# Fitting a minibinder to a bacterial sporulation-related protein

The surface this binder covers has two parts. One is a helix bearing oily side chains alongside an arginine and a histidine. The other is a patch where a second helix meets a β-sheet. Both belong to the target, a sporulation-related protein from Bacteroidota.

Target sequence: MNRFQFKNIIFTLVLSCMFSTFLKAQTGQATINQDARITQLVDLHSKMILADKLSDRYKIQLFSGDATTASSTLKKYRNRVGTWSSSIKHETPNYKVWVGNFRNKLEAERALIDIRKTFPIAFIFKPAR

Starting binder, 90 residues long: SELAREFKRTFYEYARDKGPPALQAIVEELQREVDEIRSSGISLVQKIRRVPRTEQRLYRKTREFAKTHNPTLARLLRSLVKQELDELLQ

Backbone model:
């Protein structure tokens, strides 16, 4: 085996390894050091926010105040009406009882007529951001 | 929603596989609290009293996490905490 040819092969392999390391350092991808799932999470989170904003949905508020009354209000709604979805929203210092997820005001107004038979102070609103 | 489910799944996978220890600790506390509440059979009144205290505690820990870690990840963590705790109150 020729010593001169063996040295050229080793030298070529060493240069190739150095180029690979150099190319890796030049890309900038390593300097960002961001897991692809963080990027996916950012995208999913942005889509969730946009979907909420574009839905532009009306809700009906039954109550705003203390936790105990909010809980009993929600129970009363679910037992006596129950037609539309319902939840409690904590907006410090208050607990709010919200009903429905209406795409237009007419649907919300029709529901409000029925709801006000049991909850006279209920009102339609659109949640702000 | 489908987006919300995918967000949770992806976040928990990230936290498990690559999350810094501070993130993993907060996620484990969140999961422990959620599991306790779901398995306990406690009343809605008890949930309404307990959940806001848990929420404030976890938000405080998320703010401390943001001081020393990626602020984008801290915002995503806050969103995860809110989503999980809101689901308990339905």
């Amino acid at each position: 085996m020729n010593r001169f040819q063996f040295k050229n092969i080793i030298f070529t392999l060493v240069l190739s390894c150095m180029f690979s390391t150099f190319l890796k350092a030049q890309t900038g991808q390593a300097t960002i050091n961001q897991d692809a799932r963080i990027t996916q999470l950012v995208d999913l989170h942005s889509k969730m926010i946009l979907a909420d904003k574009l839905s532009d949905r009306y809700k009906i508020q039954l109550f705003s105040g203390d936790a105990t009354t909010a809980s009993s209000t929600l129970k009363k709604y679910r037992n006596r009406v129950g037609t539309w979805s319902s939840s409690i929203k904590h907006e410090t210092p208050n607990y709010k009882v919200w009903v429905g997820n209406f795409r237009n005001k007419l649907e919300a107004e029709r529901a409000l007529i029925d709801i006000r038979k049991t909850f006279p102070i209920a009102f339609i609103f659109k949640p702000a951001r | 929603s489908e987006l919300a489910r995918e967000f949770k799944r992806t976040f928990y996978e990230y936290a498990r596989d690559k999350g810094p220890p501070a993130l993993q600790a907060i996620v484990e506390e969140l999961q422990r609290e959620v599991d306790e509440i779901r398995s306990s059979g406690i009343s809605l009144v008890q949930k309404i009293r307990r959940v806001p205290r848990t929420e404030q505690r976890l938000y405080r820990k998320t703010r401390e996490f943001a001081k020393t870690h990626n602020p984008t990840l801290a915002r995503l963590l806050r969103s995860l905490v809110k989503q999980e705790l809101d689901e308990l109150l339905q």

The binder's helices 1 and 4 lie against the target helix running from Arg37 to Met48, while its helix 3 covers the patch around target Ala67, Ser71, Ile88 and Tyr95. Each design adds mutations to the best binder so far, called the template. All structures and outcomes here are computed predictions, with no binding measurements behind them.

## 1. Asp17→Gln and Lys18→Tyr

On binder helix 1, Asp17 forms a salt bridge with target Arg37, and Lys18 grazes target Asp35 and Arg37. With both replaced, the modelled interaction is about as strong as before, so the starting binder remains the template.

Gln17 makes no lasting contact, but Tyr18 rests against target Arg37, hydrogen-bonds to it and adds a backbone hydrogen bond with target Gln34. These gains may offset the lost salt bridge.

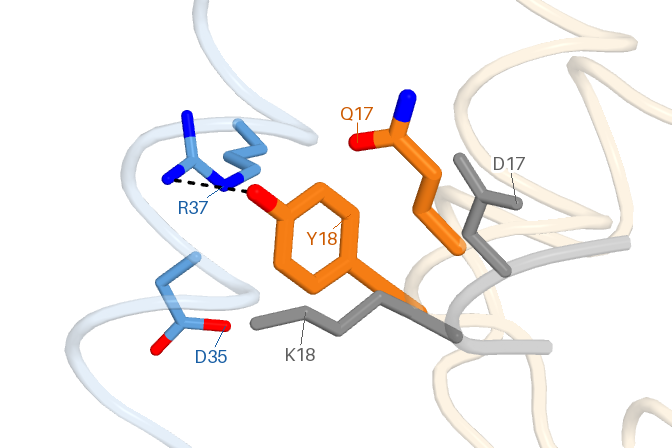
Asp17→Gln and Lys18→Tyr, with old side chains in gray, new ones in orange and target Asp35 and Arg37 in blue. Here and below, any dashes link polar atoms that lie close in one sampled model; the text goes by what most predictions agree on, which may be fewer bonds.

## 2. Thr10→Val, Phe11→Tyr, Leu23→Ile and Ser79→Thr

On helix 1, Thr10 sits against target Arg37, Gln40 and Leu41, and Phe11 touches that same leucine. Ser79 on helix 4 hydrogen-bonds to target His45, while Leu23 on helix 2 lies outside the interface. This design comes out ahead in the prediction and becomes the template.

Val10 and Tyr11 keep the same partners, and Thr79 adds packing against target His45 while preserving the hydrogen bond. Elsewhere, binder Arg49 loses its hydrogen bond to target Thr68. An oilier side chain at position 10 and an extra methyl group at 79 plausibly help, though no mutation can be credited individually.

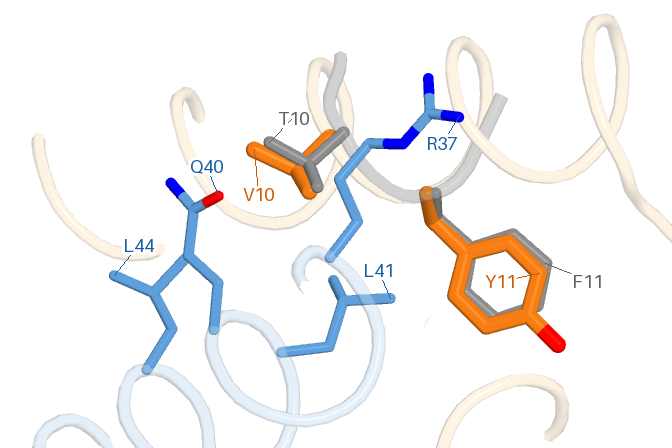
Thr10→Val and Phe11→Tyr beside target Arg37, Gln40, Leu41 and Leu44.

## 3. Lys8→Arg, Val45→Leu and Ile48→Val

Lys8 on helix 1 has no regular partner. On helix 3, Val45 brushes target Thr68 and Ser71, and Ile48 nestles among target Ala67, Ile88 and Tyr95. The prediction is essentially unchanged, and the template stays.

The longer Leu45 packs against target Ala67 and Ser71, Val48 keeps isoleucine's partners, and Arg8 remains unengaged.

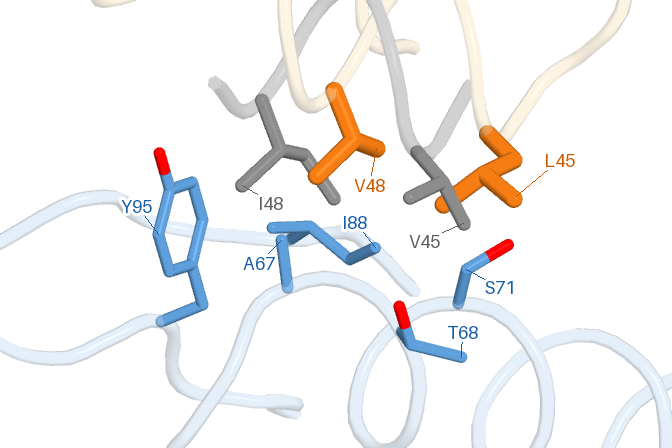
Val45→Leu and Ile48→Val with target Ala67, Thr68, Ser71, Ile88 and Tyr95.

## 4. Val45→Leu and Gln46→Glu

Val45, lightly touching target Thr68 and Ser71, now changes along with its neighbour Gln46, which has no stable contact. The design draws level with the template in the prediction and is set aside.

Leu45 again reaches target Ala67 and Ser71, while Glu46 finds no partner. The added packing seems insufficient here.

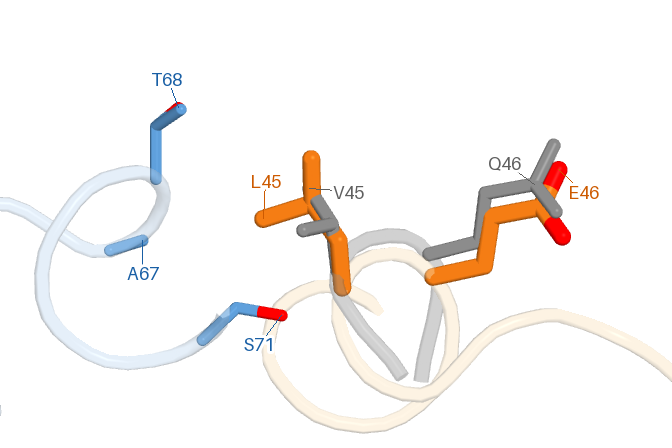
Val45→Leu and Gln46→Glu with target Ala67, Thr68 and Ser71.

## 5. Ile48→Val and Leu88→Phe

Ile48 contacts target Ala67, Ile88 and Tyr95, whereas binder Leu88, near the end of helix 4, has no hold on the target. The modelled interaction holds steady, and neither mutation is kept.

Val48 retains those contacts, and Phe88 makes none that last. Elsewhere, binder Arg49 regains its bond to target Thr68, binder Gln83 meets target Met48, and binder Leu89 forms a backbone-to-backbone hydrogen bond with target Ile88. The contacts do not explain why this brings no gain.

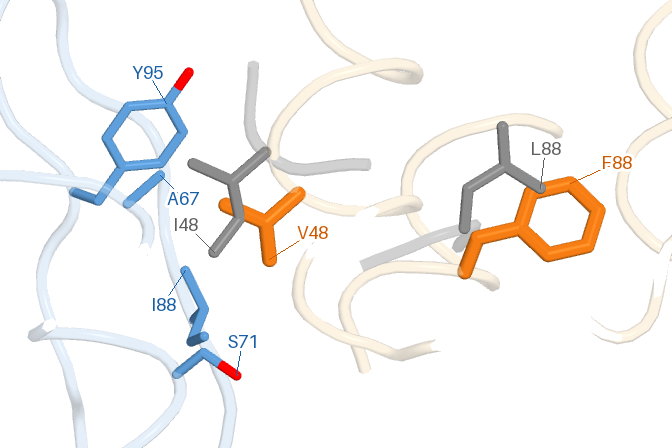
Ile48→Val and Leu88→Phe with target Ala67, Ser71, Ile88 and Tyr95.

## 6. Lys8→Arg and Val45→Leu

This pair replaces the unengaged Lys8 and the valine that skims target Thr68 and Ser71. Predicted binding stays about the same, as the template carries on unchanged.

Leu45 lies against target Ala67 and Ser71, and Arg8 adds no contact. Comparison with design 3 suggests that isoleucine and valine are interchangeable at binder position 48 in this setting.

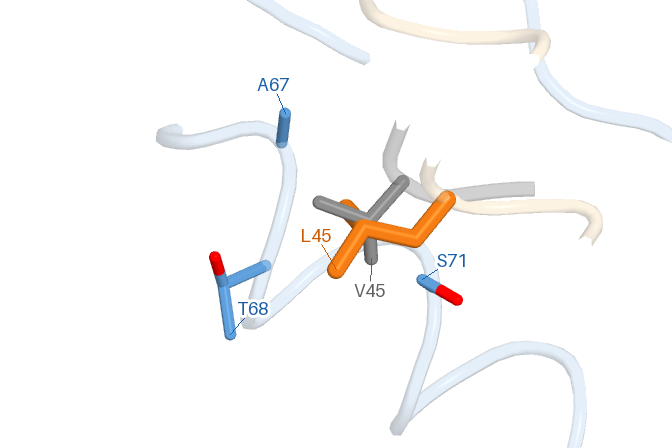
Val45→Leu beside target Ala67, Thr68 and Ser71.

## 7. Val45→Leu and Ile48→Val

Only helix 3 changes: Val45, at the fringe of target Thr68 and Ser71, grows, while Ile48, against target Ala67, Ile88 and Tyr95, shrinks. The design comes out neither ahead nor behind in the prediction, leaving the template in place.

Leu45 now leans on target Thr68 and Ser71, with a backbone hydrogen bond to the serine, and Val48 keeps the existing partners. The patch appears to tolerate small shifts in hydrophobic bulk.

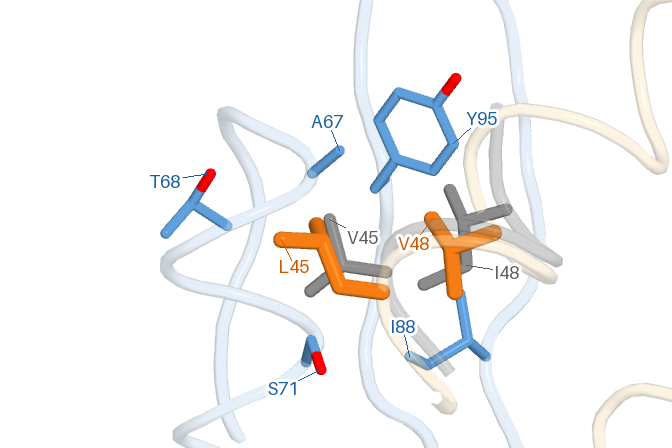
Val45→Leu and Ile48→Val facing target Ala67, Thr68, Ser71, Ile88 and Tyr95.

## 8. Val45→Leu, Ile48→Val and Glu55→Lys

The same two mutations over the target's helix-and-sheet patch are joined by a charge reversal at Glu55, a helix 3 residue without a regular partner. The modelled interaction is similar in strength, and the template is retained.

The binder, however, shifts position. Val48 now meets target Glu107 and Arg110, Leu45 grazes target Leu106, and Lys55 brushes target Thr83 and Trp84. Similar predicted strength can conceal a different arrangement.

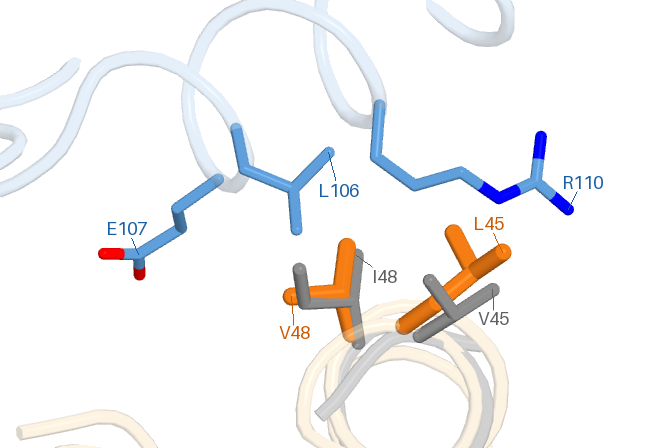
Val45→Leu and Ile48→Val near target Leu106, Glu107 and Arg110, with the old binder overlaid on the new pose.

## 9. Arg9→Tyr, Val10→Tyr and Ile48→Trp

Large aromatic residues replace Arg9, which just reaches target Gln40; Val10, which contacts target Arg37, Gln40 and Leu41; and Ile48, which contacts target Ala67, Ile88 and Tyr95. The modelled interaction gets weaker, and the mutations are dropped.

Tyr9 has no lasting contact, Tyr10 keeps only target Gln40, and Trp48 loses target Ala67. The rings at positions 10 and 48 may be too bulky for spots that suit compact, branched side chains.

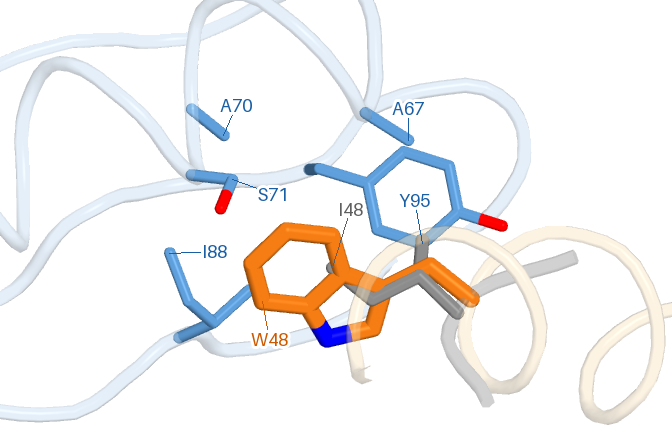
Ile48→Trp among target Ala67, Ala70, Ser71, Ile88 and Tyr95.

## 10. Val45→Leu and Leu88→Phe

Val45 has only glancing contact with target Thr68 and Ser71, and binder Leu88 has no persistent partner. Changing them together makes the modelled interaction stronger, and this design becomes the template.

Leu45 settles against target Ala67 and Ser71. Binder Leu44 gains packing with target Lys75, binder Arg49 bonds to target Thr68, and binder Gln83 touches target Met48. The last two contacts also appear in design 5, so Phe88, still off the interface, may act indirectly. Neither mutation brings a gain in earlier combinations, suggesting that context matters.

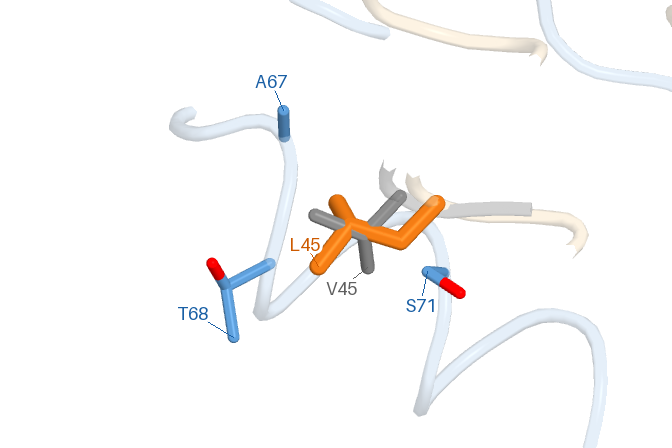
Val45→Leu next to target Ala67, Thr68 and Ser71.

## 11. Gln46→Glu, Ile48→Val and Glu55→Lys

Of these helix 3 residues, only Ile48 consistently touches the target, now at Ala67, Ser71, Ile88 and Tyr95. In the prediction, the design comes out ahead, and all three mutations join the template.

Val48 keeps every partner except target Ser71, while Glu46 and Lys55 gain none, so the contacts do not explain the improvement. Redistributed surface charge is one possibility.

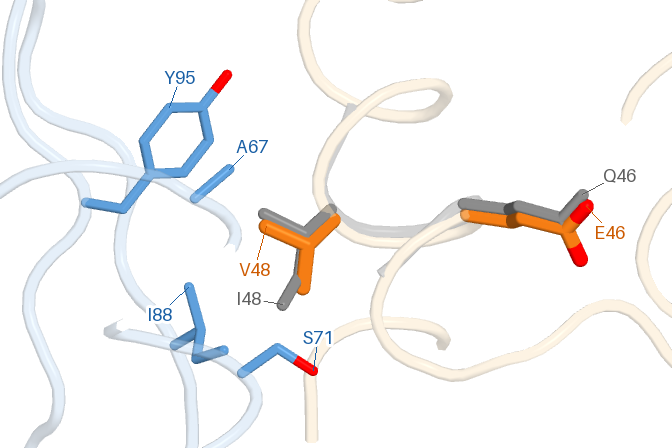
Ile48→Val and Gln46→Glu with target Ala67, Ser71, Ile88 and Tyr95.

## 12. Phe7→Tyr, Tyr11→Phe, Leu45→Asp and Pro52→Ala

On helix 1, Phe7 lies against target Leu41 and Met48, and Tyr11 shares that leucine. On helix 3, Leu45 covers target Ala67 and Ser71, and Pro52 rests on target His90. The modelled interaction gets much weaker, so the template stands.

Tyr7 adds contact with target His45 as binder Leu76 loses it, and Phe11 stays on target Leu41. Ala52 meets target Tyr95 instead of His90. Asp45 hydrogen-bonds to target Ser71 and forms a salt bridge with target Lys75. These new polar contacts apparently cannot make up for disturbed packing.

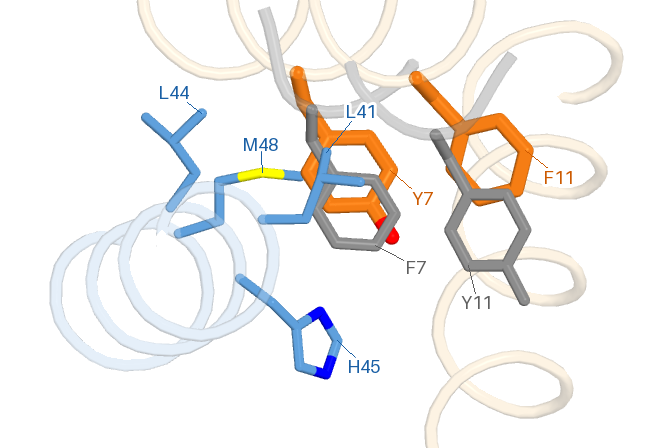
Phe7→Tyr and Tyr11→Phe beside target Leu41, Leu44, His45 and Met48.

## 13. Tyr11→Met, Glu13→Gln and Lys18→Gln

Along helix 1, Tyr11 contacts target Leu41, while Glu13 and Lys18 only skim target Arg37. This design falls far behind in the prediction and is discarded.

Met11 still touches target Leu41, Gln13 makes a backbone hydrogen bond with target Arg37, and Gln18 reaches target Gln34. Nothing in these contacts accounts for the drop. Losing the rigid ring at position 11 could matter, as could removing two charges.

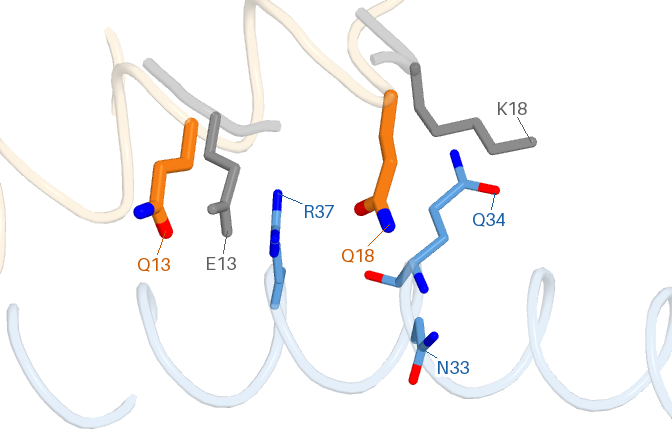
Glu13→Gln and Lys18→Gln near target Asn33, Gln34 and Arg37.

## 14. Phe7→Tyr, Tyr11→Phe and Pro52→Ala

This repeats design 12 but keeps binder Leu45, changing only the two rings on target Leu41 and the proline on target His90. The modelled interaction is again far weaker, and the template is unchanged.

Asp45 is therefore not needed for a large loss. Once more Tyr7 touches target His45 while binder Leu76 loses it, hinting that the added hydroxyl intrudes there. Phe11 keeps target Leu41, but Ala52 leaves target His90 and only grazes target Tyr95. Any of the three mutations could contribute.

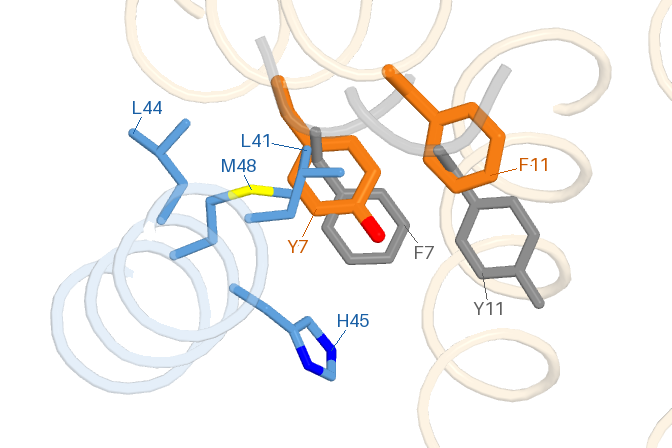
Phe7→Tyr and Tyr11→Phe against target Leu41, Leu44, His45 and Met48.

## 15. Phe7→Ala, Glu13→His and Arg75→Lys

Phe7 spans target Leu41 and Met48, Glu13 brushes target Arg37, and Arg75 on helix 4 leans on target His45. The prediction puts this design far behind, and nothing is carried forward.

The binder shifts, leaving Ala7 against target Leu44. His13 hydrogen-bonds to target Arg37, but Lys75 scarcely reaches target His45, and binder Thr79 loses that histidine altogether. Removing the phenyl ring may leave a gap that unsettles helices 1 and 4, although its effect is not isolated.

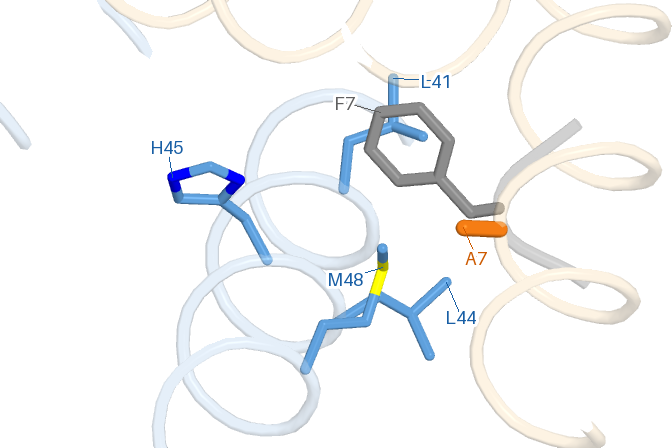
Phe7→Ala with target Leu41, Leu44, His45 and Met48.

## 16. Phe7→Asn, Val48→Leu and Leu89→Ser

Phe7 covers target Leu41 and Met48, Val48 sits among target Ala67, Ile88 and Tyr95, and the backbone of Leu89 hydrogen-bonds to that of target Ile88. The modelled interaction becomes much weaker, and the template stays.

The binder cannot be placed reliably, so its new contacts are unknown. Polar asparagine is a plausible mismatch for an oily surface, but the other mutations may share responsibility.

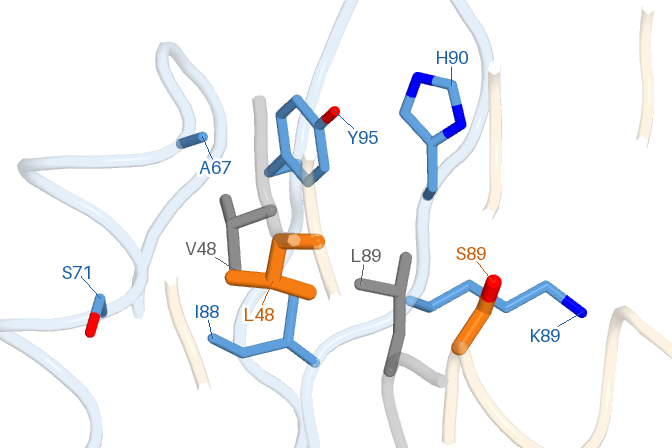
Val48→Leu and Leu89→Ser with target Ala67, Ser71, Ile88, Lys89, His90 and Tyr95.

## What the target wants from a binder

Design 11 is the best overall, far ahead of the starting binder in the prediction and with a confidently modelled interface. It carries Thr10→Val, Phe11→Tyr, Leu23→Ile, Val45→Leu, Gln46→Glu, Ile48→Val, Glu55→Lys, Ser79→Thr and Leu88→Phe.

Final sequence: SELAREFKRVYYEYARDKGPPAIQAIVEELQREVDEIRSSGISLLEKVRRVPRTKQRLYRKTREFAKTHNPTLARLLRTLVKQELDEFLQ

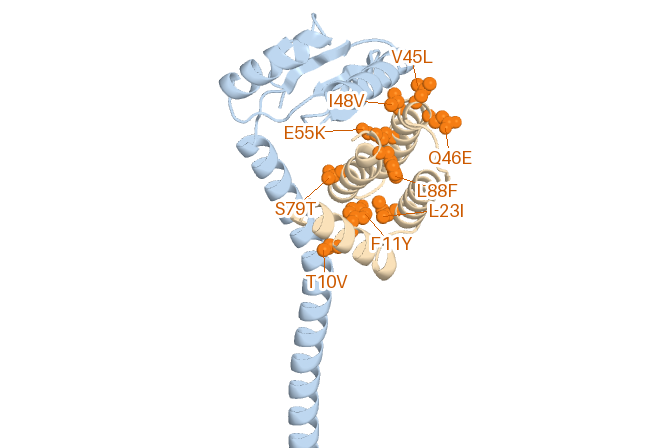
The final complex, with the target in pale blue, the binder in pale orange and side chains that differ from the start as orange spheres.

Around target Leu41, His45 and Met48, the predictions favor a largely hydrophobic binder face: aromatic Phe7 and Tyr11, compact Val10 and aliphatic Leu76. Polar contacts border it, with binder Thr79 bonding to target His45 and binder Asp17 pairing with target Arg37, though that salt bridge appears replaceable.

On the helix-and-sheet patch, they favor leucines at binder positions 44 and 45 and valine or isoleucine at 48. Binder Arg49 bonds to target Thr68, and binder Pro52 rests on target His90.

The predictions argue against bulky rings at binder positions 10 and 48, and against replacing Phe7, Tyr11 or Pro52, although each warning comes from mutations made in groups. Overall, they favor preserving close hydrophobic packing over adding polar contacts at its expense.